# Nanobody design against spheroidene monooxygenase

The target is spheroidene monooxygenase, a carotenoid-modifying enzyme from Rhodobacterales.

Target sequence: MQIVTLNLFRFDKASDKIWAFVMMGLARFRLKKIKNLEFWKLFGSGTGEGFTPIPNFGVYGVLCVWENENAARNALKNESLFKRYLSRASNTSTILMKPISSRGYWSGSQPFIPRKTNPEEFVAVLTRATIRWSKLRSFWSQAPDISDRIGRDKNVIFKIGLGEVPIRQQLTFSIWNNLEHMKKFAHHAGSHKDAIQKVRKGDWFSEELYARFNVVEVNGNFRDFNQKNRN

The site combines helical residues (including Arg73, Asn74, Leu76, Lys77 and Phe222), strand residues (Thr94, Leu96 and Val215 to Asn219) and the loop residues Phe122 and Gly220.

Starting nanobody sequence: EVQLLESGGGLVQPGGSLRLSCAASGFDLSLYVMSWVRQAPGKGPEWVSGINAYSGKTYYADSVKGRFTISRDNSKNTLYLQMNSLRAEDTAVYYCARTLSANRSDEYDYRGQGTLVTVSS

A model of the two together, with the target as the first chain:
């Protein structure tokens, strides 16, 4: 039974930030060798909780798709790569989740294998897109407004923006109280004629994926990533 | 099969101490978020303490902070709750559970039968 993990790491010391930045290039060599790891991605983040194109060199993420729960849990405990991230990070959060729906493609593949949903559990939503070169300005002009609408919903527990490739790729990850409320928010957002028309008329993405998950477990405190100490 | 077996409860005078144990079988306890949850007579469940899977970071309800200590022994696959300076309001059935989060969560996928702690003169 497939398990998806999202690790979020904050780094405060300059030496740790440099290390984390270098790992965006180097971690792939270790990730390729981890057994039962089916898919992985490395992310940086931006200012404004990841919803601006301005880099935040203090926040990084690692998404992994594991063959099963035991593989995920054993790797998080025992793999030297994750141990090194954990030892350098000032704050960490690890979210374990099971896919319940998936549409679209990520790097030409469909990494998630959906399972039956439990409507009473916390729901995580992942949207990921490769933005067309000609649409970058349009996309980034709207991203802060979309983040604000999501953040004002009382049933959104957490949200963050992440990117595999700066500016061109954006991943939005959010956690909601339950599936029914997430559907109501998505329906109301989809029924806002101006927003729907801008997205559909604009044809902003060359590739996109939308996935939903039931949250199995949270290690650490993801709320540490919602608001950064200003200045 | 996944099982959690609590023990160590009993009758103790106010100010006394008890150590609760939770023997886990069917899974490696160190890989999961674990918590102690208690239920006083006539009341709903109350989260008491939790411990993260990998980091081992611990969390406590304000009502027990400084008095209770959660720990685990991975070689024995056992979770512990050391309870010191016990008060009458600590009287409850204490449950060991695999919870969603180690921080203020009583949502669980597996829970033991519980062990009764009675604090009385």
């Amino acid at each position: 039974m497939q398990i998806v993990t999202l690790n979020l790491f904050r780094f405060d010391k300059a030496s740790d930030k440099i290390w984390a930045f270098v790992m965006m290039g180097l971690a792939r060599f270790r990730l390729k060798k981890i057994k039962n790891l089916e898919f992985w991605k490395l992310f940086g983040s931006g200012t404004g909780e990841g919803f601006t194109p301005i880099p935040n060199f203090g926040v990084y993420g690692v998404l992994c798709v594991w063959e099963n729960e035991n593989a995920a849990r054993n790797a998080l405990k025992n793999e030297s790569l994750f141990k090194r991230y954990l030892s350098r990070a000032s704050n960490t959060s690890t979210i374990l989740m099971k896919p319940i729906s998936s549409r679209g493609y990520w790097s030409g593949s469909q990494p998630f294998i959906p399972r039956k949903t439990n409507p009473e559990e916390f729901v995580a939503v992942l949207t990921r897109a490769t933005i067309r070169w000609s649409k970058l300005r349009s996309f980034w002009s709207q991203a802060p407004d979309i983040s604000d609408r999501i953040g004002r919903d009382k049933n959104v527990i957490f949200k963050i923006g992440l990117g595999e490739v700066p500016i061109r790729q954006q991943l939005t990850f959010s956690i909601w109280n339950n599936l029914e409320h997430m559907k109501k928010f998505a329906h109301h957002a989809g029924s806002h004629k101006d927003a729907i028309q801008k997205v559909r008329k604009g044809d902003w993405f060359s590739e996109e994926l939308y996935a939903r998950f039931n949250v199995v477990e949270v290690n650490g405190n993801f709320r540490d990533f919602n608001q950064k100490n200003r200045n | 099969e996944v099982q959690l077996l609590e023990s160590g409860g009993g009758l103790v005078q106010p100010g006394g101490s008890l150590r609760l144990s939770c023997a886990a079988s069917g899974f490696d306890l160190s890989l999961y978020v674990m918590s102690w949850v208690r239920q006083a007579p006539g009341k709903g469940p109350e989260w008491v303490s939790g411990i993260n899977a990998y980091s081992g970071k611990t969390y406590y309800a304000d009502s027990v902070k400084g008095r209770f200590t959660i720990s685990r022994d991975n070689s024995k696959n056992t979770l512990y709750l050391q309870m010191n300076s016990l008060r009458a309001e600590d009287t409850a059935v204490y449950y060991c559970a695999r919870t969603l989060s180690a921080n203020r969560s009583d949502e669980y996928d597996y829970r033991g039968q519980g062990t009764l702690v009675t604090v009385s003169s």

All structures are computed, and each change in binding reflects how a structure prediction model scores that variant's interface, not a measurement. Residues are numbered sequentially along each chain, not by an antibody scheme. Each variant is built on, and compared with, the best design so far, called the incumbent. All substitutions are in the nanobody.

## The three CDR loops

Variant 1 is p.Tyr32Asp + p.Tyr54His + p.Ser101His, one substitution in each CDR. The model cannot place the starting nanobody reliably, so the old residues have no known partners. The variant scores below the start and is also placed uncertainly, leaving no contacts to explain why.

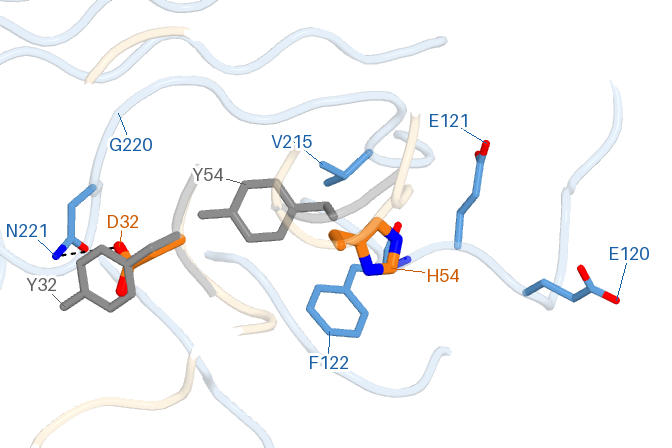
Substitutions p.Tyr54His + p.Tyr32Asp with target Phe122, Val215 and Gly220, the old binder overlaid on the new pose (old side chains gray, new ones orange, target residues blue). Dashes in these pictures mark polar contacts in a single prediction; a bond that most other predictions lack is treated as absent in the text.

Variant 2, p.Tyr54Leu + p.Leu100Met, trades a CDR2 ring for a branched chain and makes a CDR3 side chain more flexible. Predicted binding is weaker, and the binding mode stays unresolved.

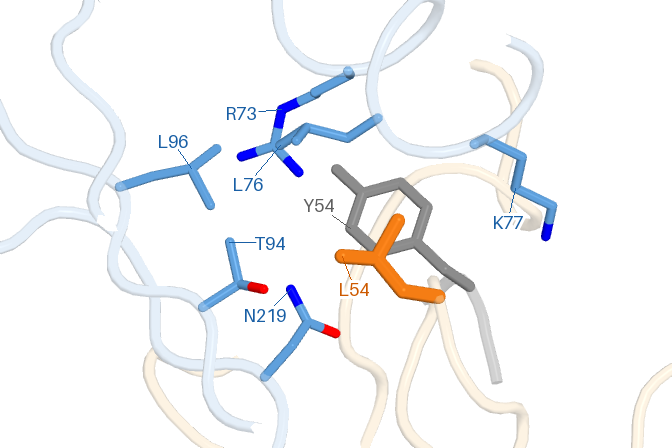
Substitution p.Tyr54Leu with target Arg73, Leu76, Lys77 and Leu96.

Variant 3, p.Val33Ala + p.Asp109Thr, shortens a CDR1 side chain and removes a negative charge from CDR3. It is inferior by the score, with no dependable structure to interpret.

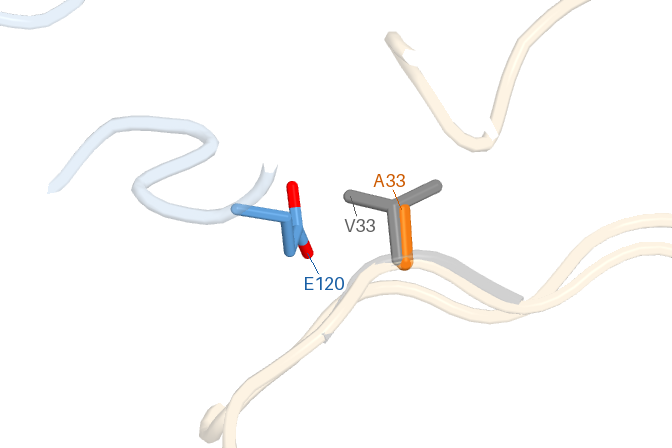
Substitution p.Val33Ala with target Glu120, the old binder overlaid on the new pose.

Variant 4 carries p.Leu100Val alone, a smaller, beta-branched residue in CDR3. It is predicted to bind more weakly, and its placement remains uncertain.

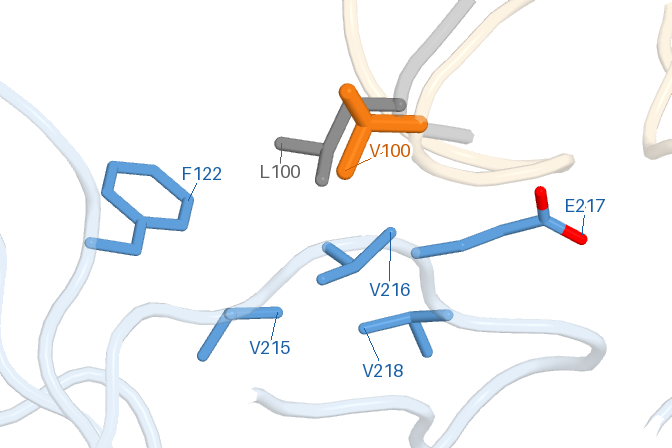
Substitution p.Leu100Val with target Phe122 and Val215 to Val218.

Variant 5, p.Ala53Ser + p.Tyr59Phe + p.Glu107Gly, adds one hydroxyl to CDR2, removes another and strips an acidic side chain from CDR3. By the model it is less likely to bind, and no reliable contacts emerge.

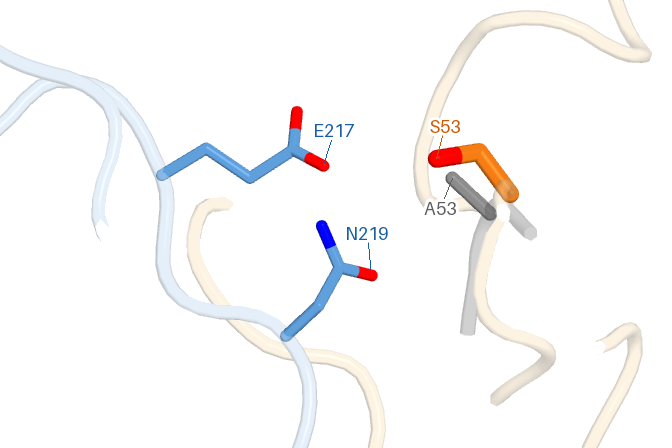
Substitution p.Ala53Ser with target Glu217 and Asn219.

Variant 6, p.Leu31Glu + p.Tyr32His + p.Thr99Lys, makes CDR1 more polar and adds a positive charge to CDR3. It scores below the incumbent, again without a settled orientation.

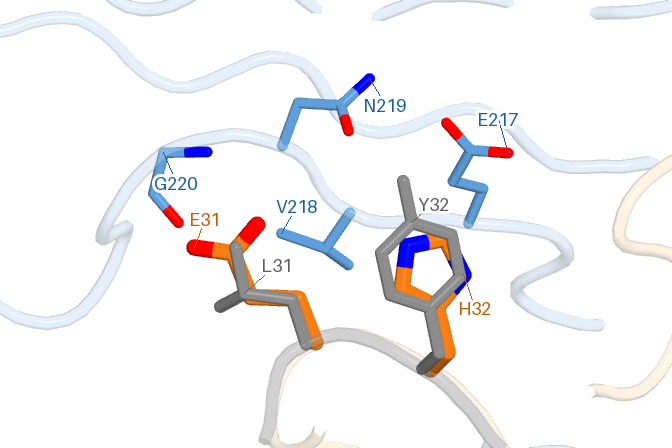
Substitutions p.Leu31Glu + p.Tyr32His with target Glu217 to Gly220, the old binder overlaid on the new pose.

Variant 7, p.Tyr32Asn + p.Asn52Gln, replaces a CDR1 ring with an amide and lengthens a CDR2 amide. Predicted binding is weaker, and the structure is too uncertain to suggest a cause.

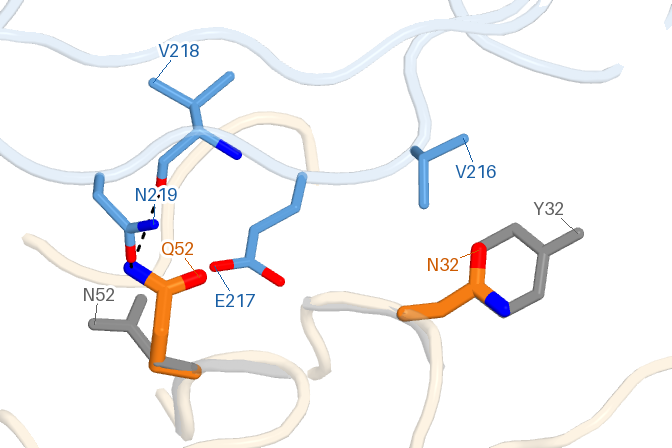
Substitutions p.Asn52Gln + p.Tyr32Asn with target Val216 to Asn219, the old binder overlaid on the new pose.

Variant 8, p.Tyr32Phe + p.Val33Ala + p.Ala53Gly, trims side chains in CDR1 and CDR2. The result is inferior by the score and still has no trustworthy placement.

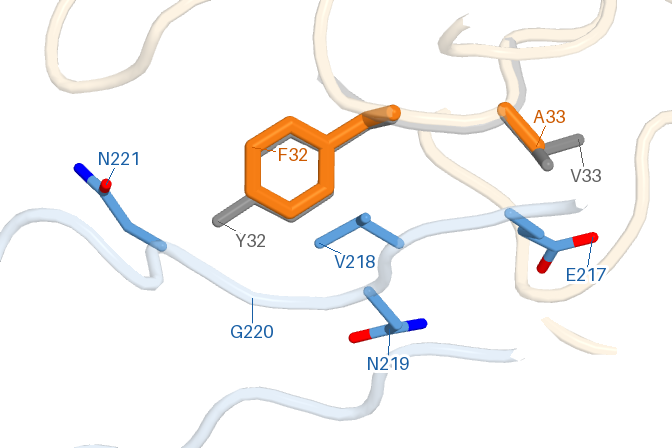
Substitutions p.Tyr32Phe + p.Val33Ala with target Glu217 to Asn221, the old binder overlaid on the new pose.

Variant 9, p.Val33Gln, puts a longer, polar side chain in CDR1. The model rates it less likely to bind and leaves its contacts undefined. The starting design remains the incumbent.

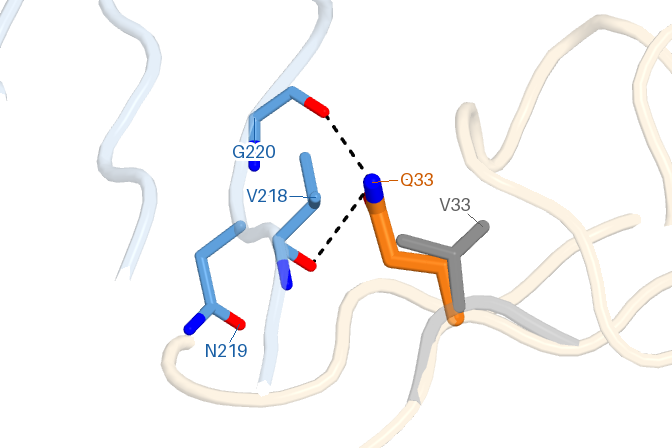
Substitution p.Val33Gln with target Val218 to Gly220, the old binder overlaid on the new pose.

## CDR2 and neighbouring CDR1

Variant 10, p.Tyr54Phe, removes the hydroxyl from a CDR2 ring with no known partners. It scores above the start and becomes the incumbent.

The nanobody now has a defined pose, with Phe54 nestled against target Arg73, Leu76, Lys77, Thr94 and Asn219. Leucine and the hydrocarbon stems of arginine and lysine can form a nonpolar seat for a ring, where a tyrosine hydroxyl may be costly to bury. Histidine and leucine might fit this seat less well, but both appear only alongside other substitutions.

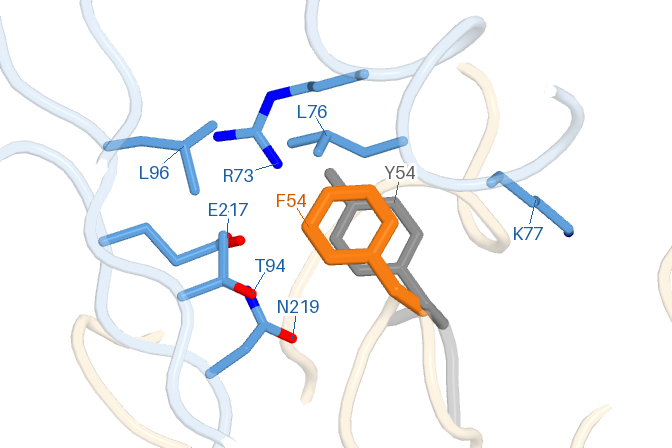
Substitution p.Tyr54Phe with target Arg73, Leu76, Lys77, Thr94 and Asn219.

Variant 11 is p.Val33Ala + p.Asn52Asp. Binder Val33 rests against target Glu217 and makes a backbone hydrogen bond to it. Binder Asn52 lies against target Asn219 and hydrogen-bonds to the backbone of Gly220. Predicted binding is far stronger, and both substitutions are carried forward.

Ala33 and Asp52 keep the same contacts, while binder Leu31 now reaches target Asn74 and Phe54 reaches target Leu96. Aspartate may accept a stronger hydrogen bond from the backbone, and alanine may let the loops settle closer. These modest contact changes do not fully explain so large a gain, and neither substitution can take sole credit.

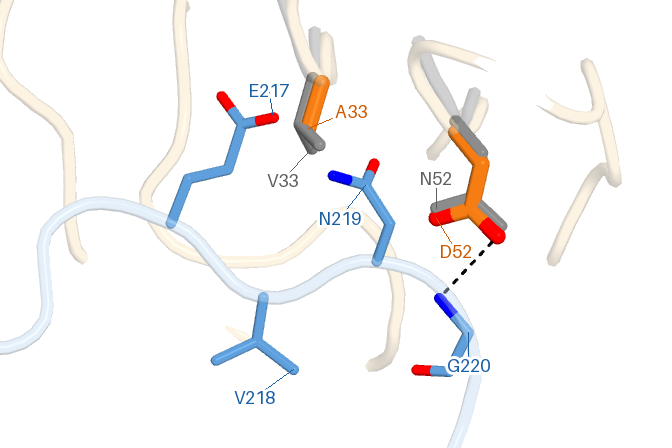
Substitutions p.Val33Ala + p.Asn52Asp with target Glu217 to Gly220.

## The loops along the Val215 to Asn219 strand

Variant 12 is p.Ala33Leu + p.Leu100Val + p.Ser101Phe. Binder Ala33 contacts target Glu217. Binder Leu100 leans on target Phe122 and Val215 and shares a backbone-to-backbone hydrogen bond with Val218, which binder Ser101 only grazes. The variant is predicted to bind more tightly and takes over as incumbent.

Leu33 keeps the Glu217 contacts. Val100 retains the backbone bond but gives up the packing, while Phe101 lies against target Phe122, Val218 and Phe222. Binder Ser30 also gains a backbone hydrogen bond to target Lys77. The new ring in this hydrophobic cluster plausibly outweighs the lost packing, although no variant isolates it.

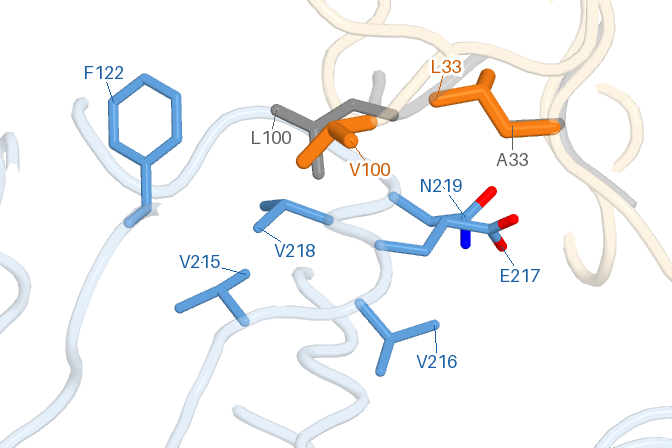
Substitutions p.Leu100Val + p.Ala33Leu with target Phe122 and Val215 to Asn219.

Variant 13 is p.Asp52Asn + p.Asp106Val + p.Glu107Ser. Binder Asp52 engages target Asn219 and the Gly220 backbone. In CDR3, Asp106 has no consistent partner and Glu107 sits against target Phe122. The variant scores far below the incumbent and is dropped.

The pose shifts. Asn52 still touches Asn219 but lacks the Gly220 bond, Ser107 only brushes Phe122, and the bond from binder Ser30 to target Lys77 disappears. A preference for aspartate at position 52 would fit both this result and variant 11, but the CDR3 changes may also contribute.

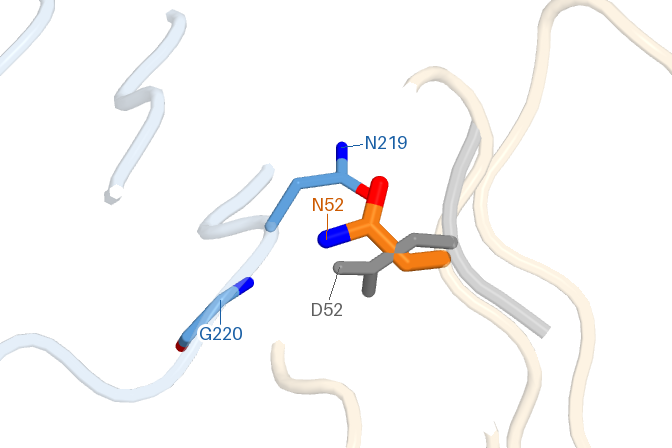
Substitution p.Asp52Asn with target Asn219 and Gly220.

Variant 14 is p.Asp52Leu + p.Val100Arg + p.Phe101Leu. Binder Asp52 and Val100 hydrogen-bond to the target backbone at Gly220 and Val218 respectively, and Phe101 occupies the hydrophobic cluster. Predicted binding is weaker, so the incumbent stands.

Leu52 touches target Asn219 and Gly220, but its side chain cannot hydrogen-bond. Arg100 preserves the backbone bond, while Leu101 no longer reaches target Phe222. Binder Ser30 and Ala53 lose their bonds to target Lys77, and Phe54 loses contact with target Leu96. The decline probably reflects these losses together.

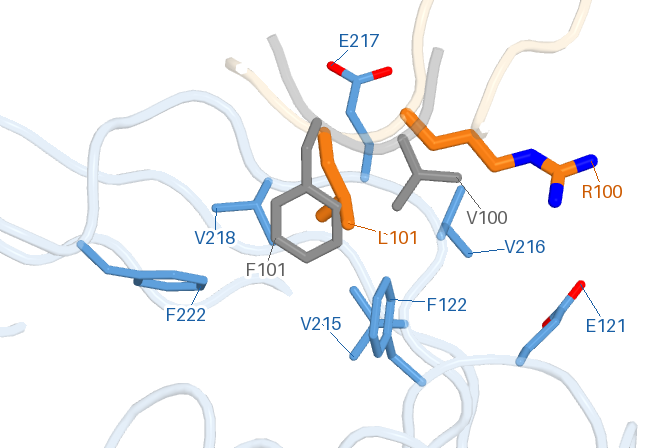
Substitutions p.Val100Arg + p.Phe101Leu with target Phe122, Val218 and Phe222.

## The whole interface

The best design is variant 12, which differs from the start by p.Val33Leu + p.Asn52Asp + p.Tyr54Phe + p.Leu100Val + p.Ser101Phe. It scores far above the start, and its interface is predicted with confidence.

Final nanobody sequence: EVQLLESGGGLVQPGGSLRLSCAASGFDLSLYLMSWVRQAPGKGPEWVSGIDAFSGKTYYADSVKGRFTISRDNSKNTLYLQMNSLRAEDTAVYYCARTVFANRSDEYDYRGQGTLVTVSS

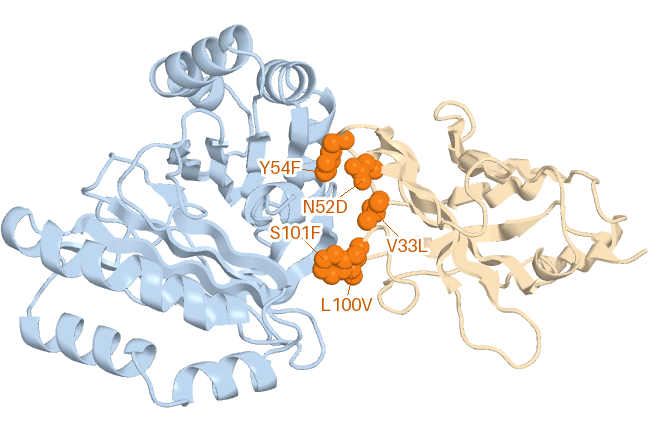
The final complex, with the target pale blue, the binder pale orange and side chains that differ from the start as orange spheres.

The predictions favor two aromatic anchors on the binder. Phe54 sits among target Arg73, Leu76, Lys77 and Leu96, and is the only gain traced to a single substitution. Phe101 meets target Phe122, Val218 and Phe222. The predictions also favor aspartate at binder position 52, bonded to the target backbone at Gly220.

Binder positions 33 and 100 make backbone bonds to target Glu217 and Val218 that survive several side chains, with leucine and valine in the best design. Binder residues 30 to 32 and Ala53 hold the target helix at Arg73 and Lys77, and Glu107 adds contact with target Phe122.

The predictions argue against a hydroxyl on ring 54, and against combinations that remove the charge at 52 while shrinking 101 or 107. Context also matters: p.Val33Ala and p.Leu100Val appear in lower-scoring variants before Phe54 is present and in higher-scoring ones afterwards, so an early loss need not rule a substitution out.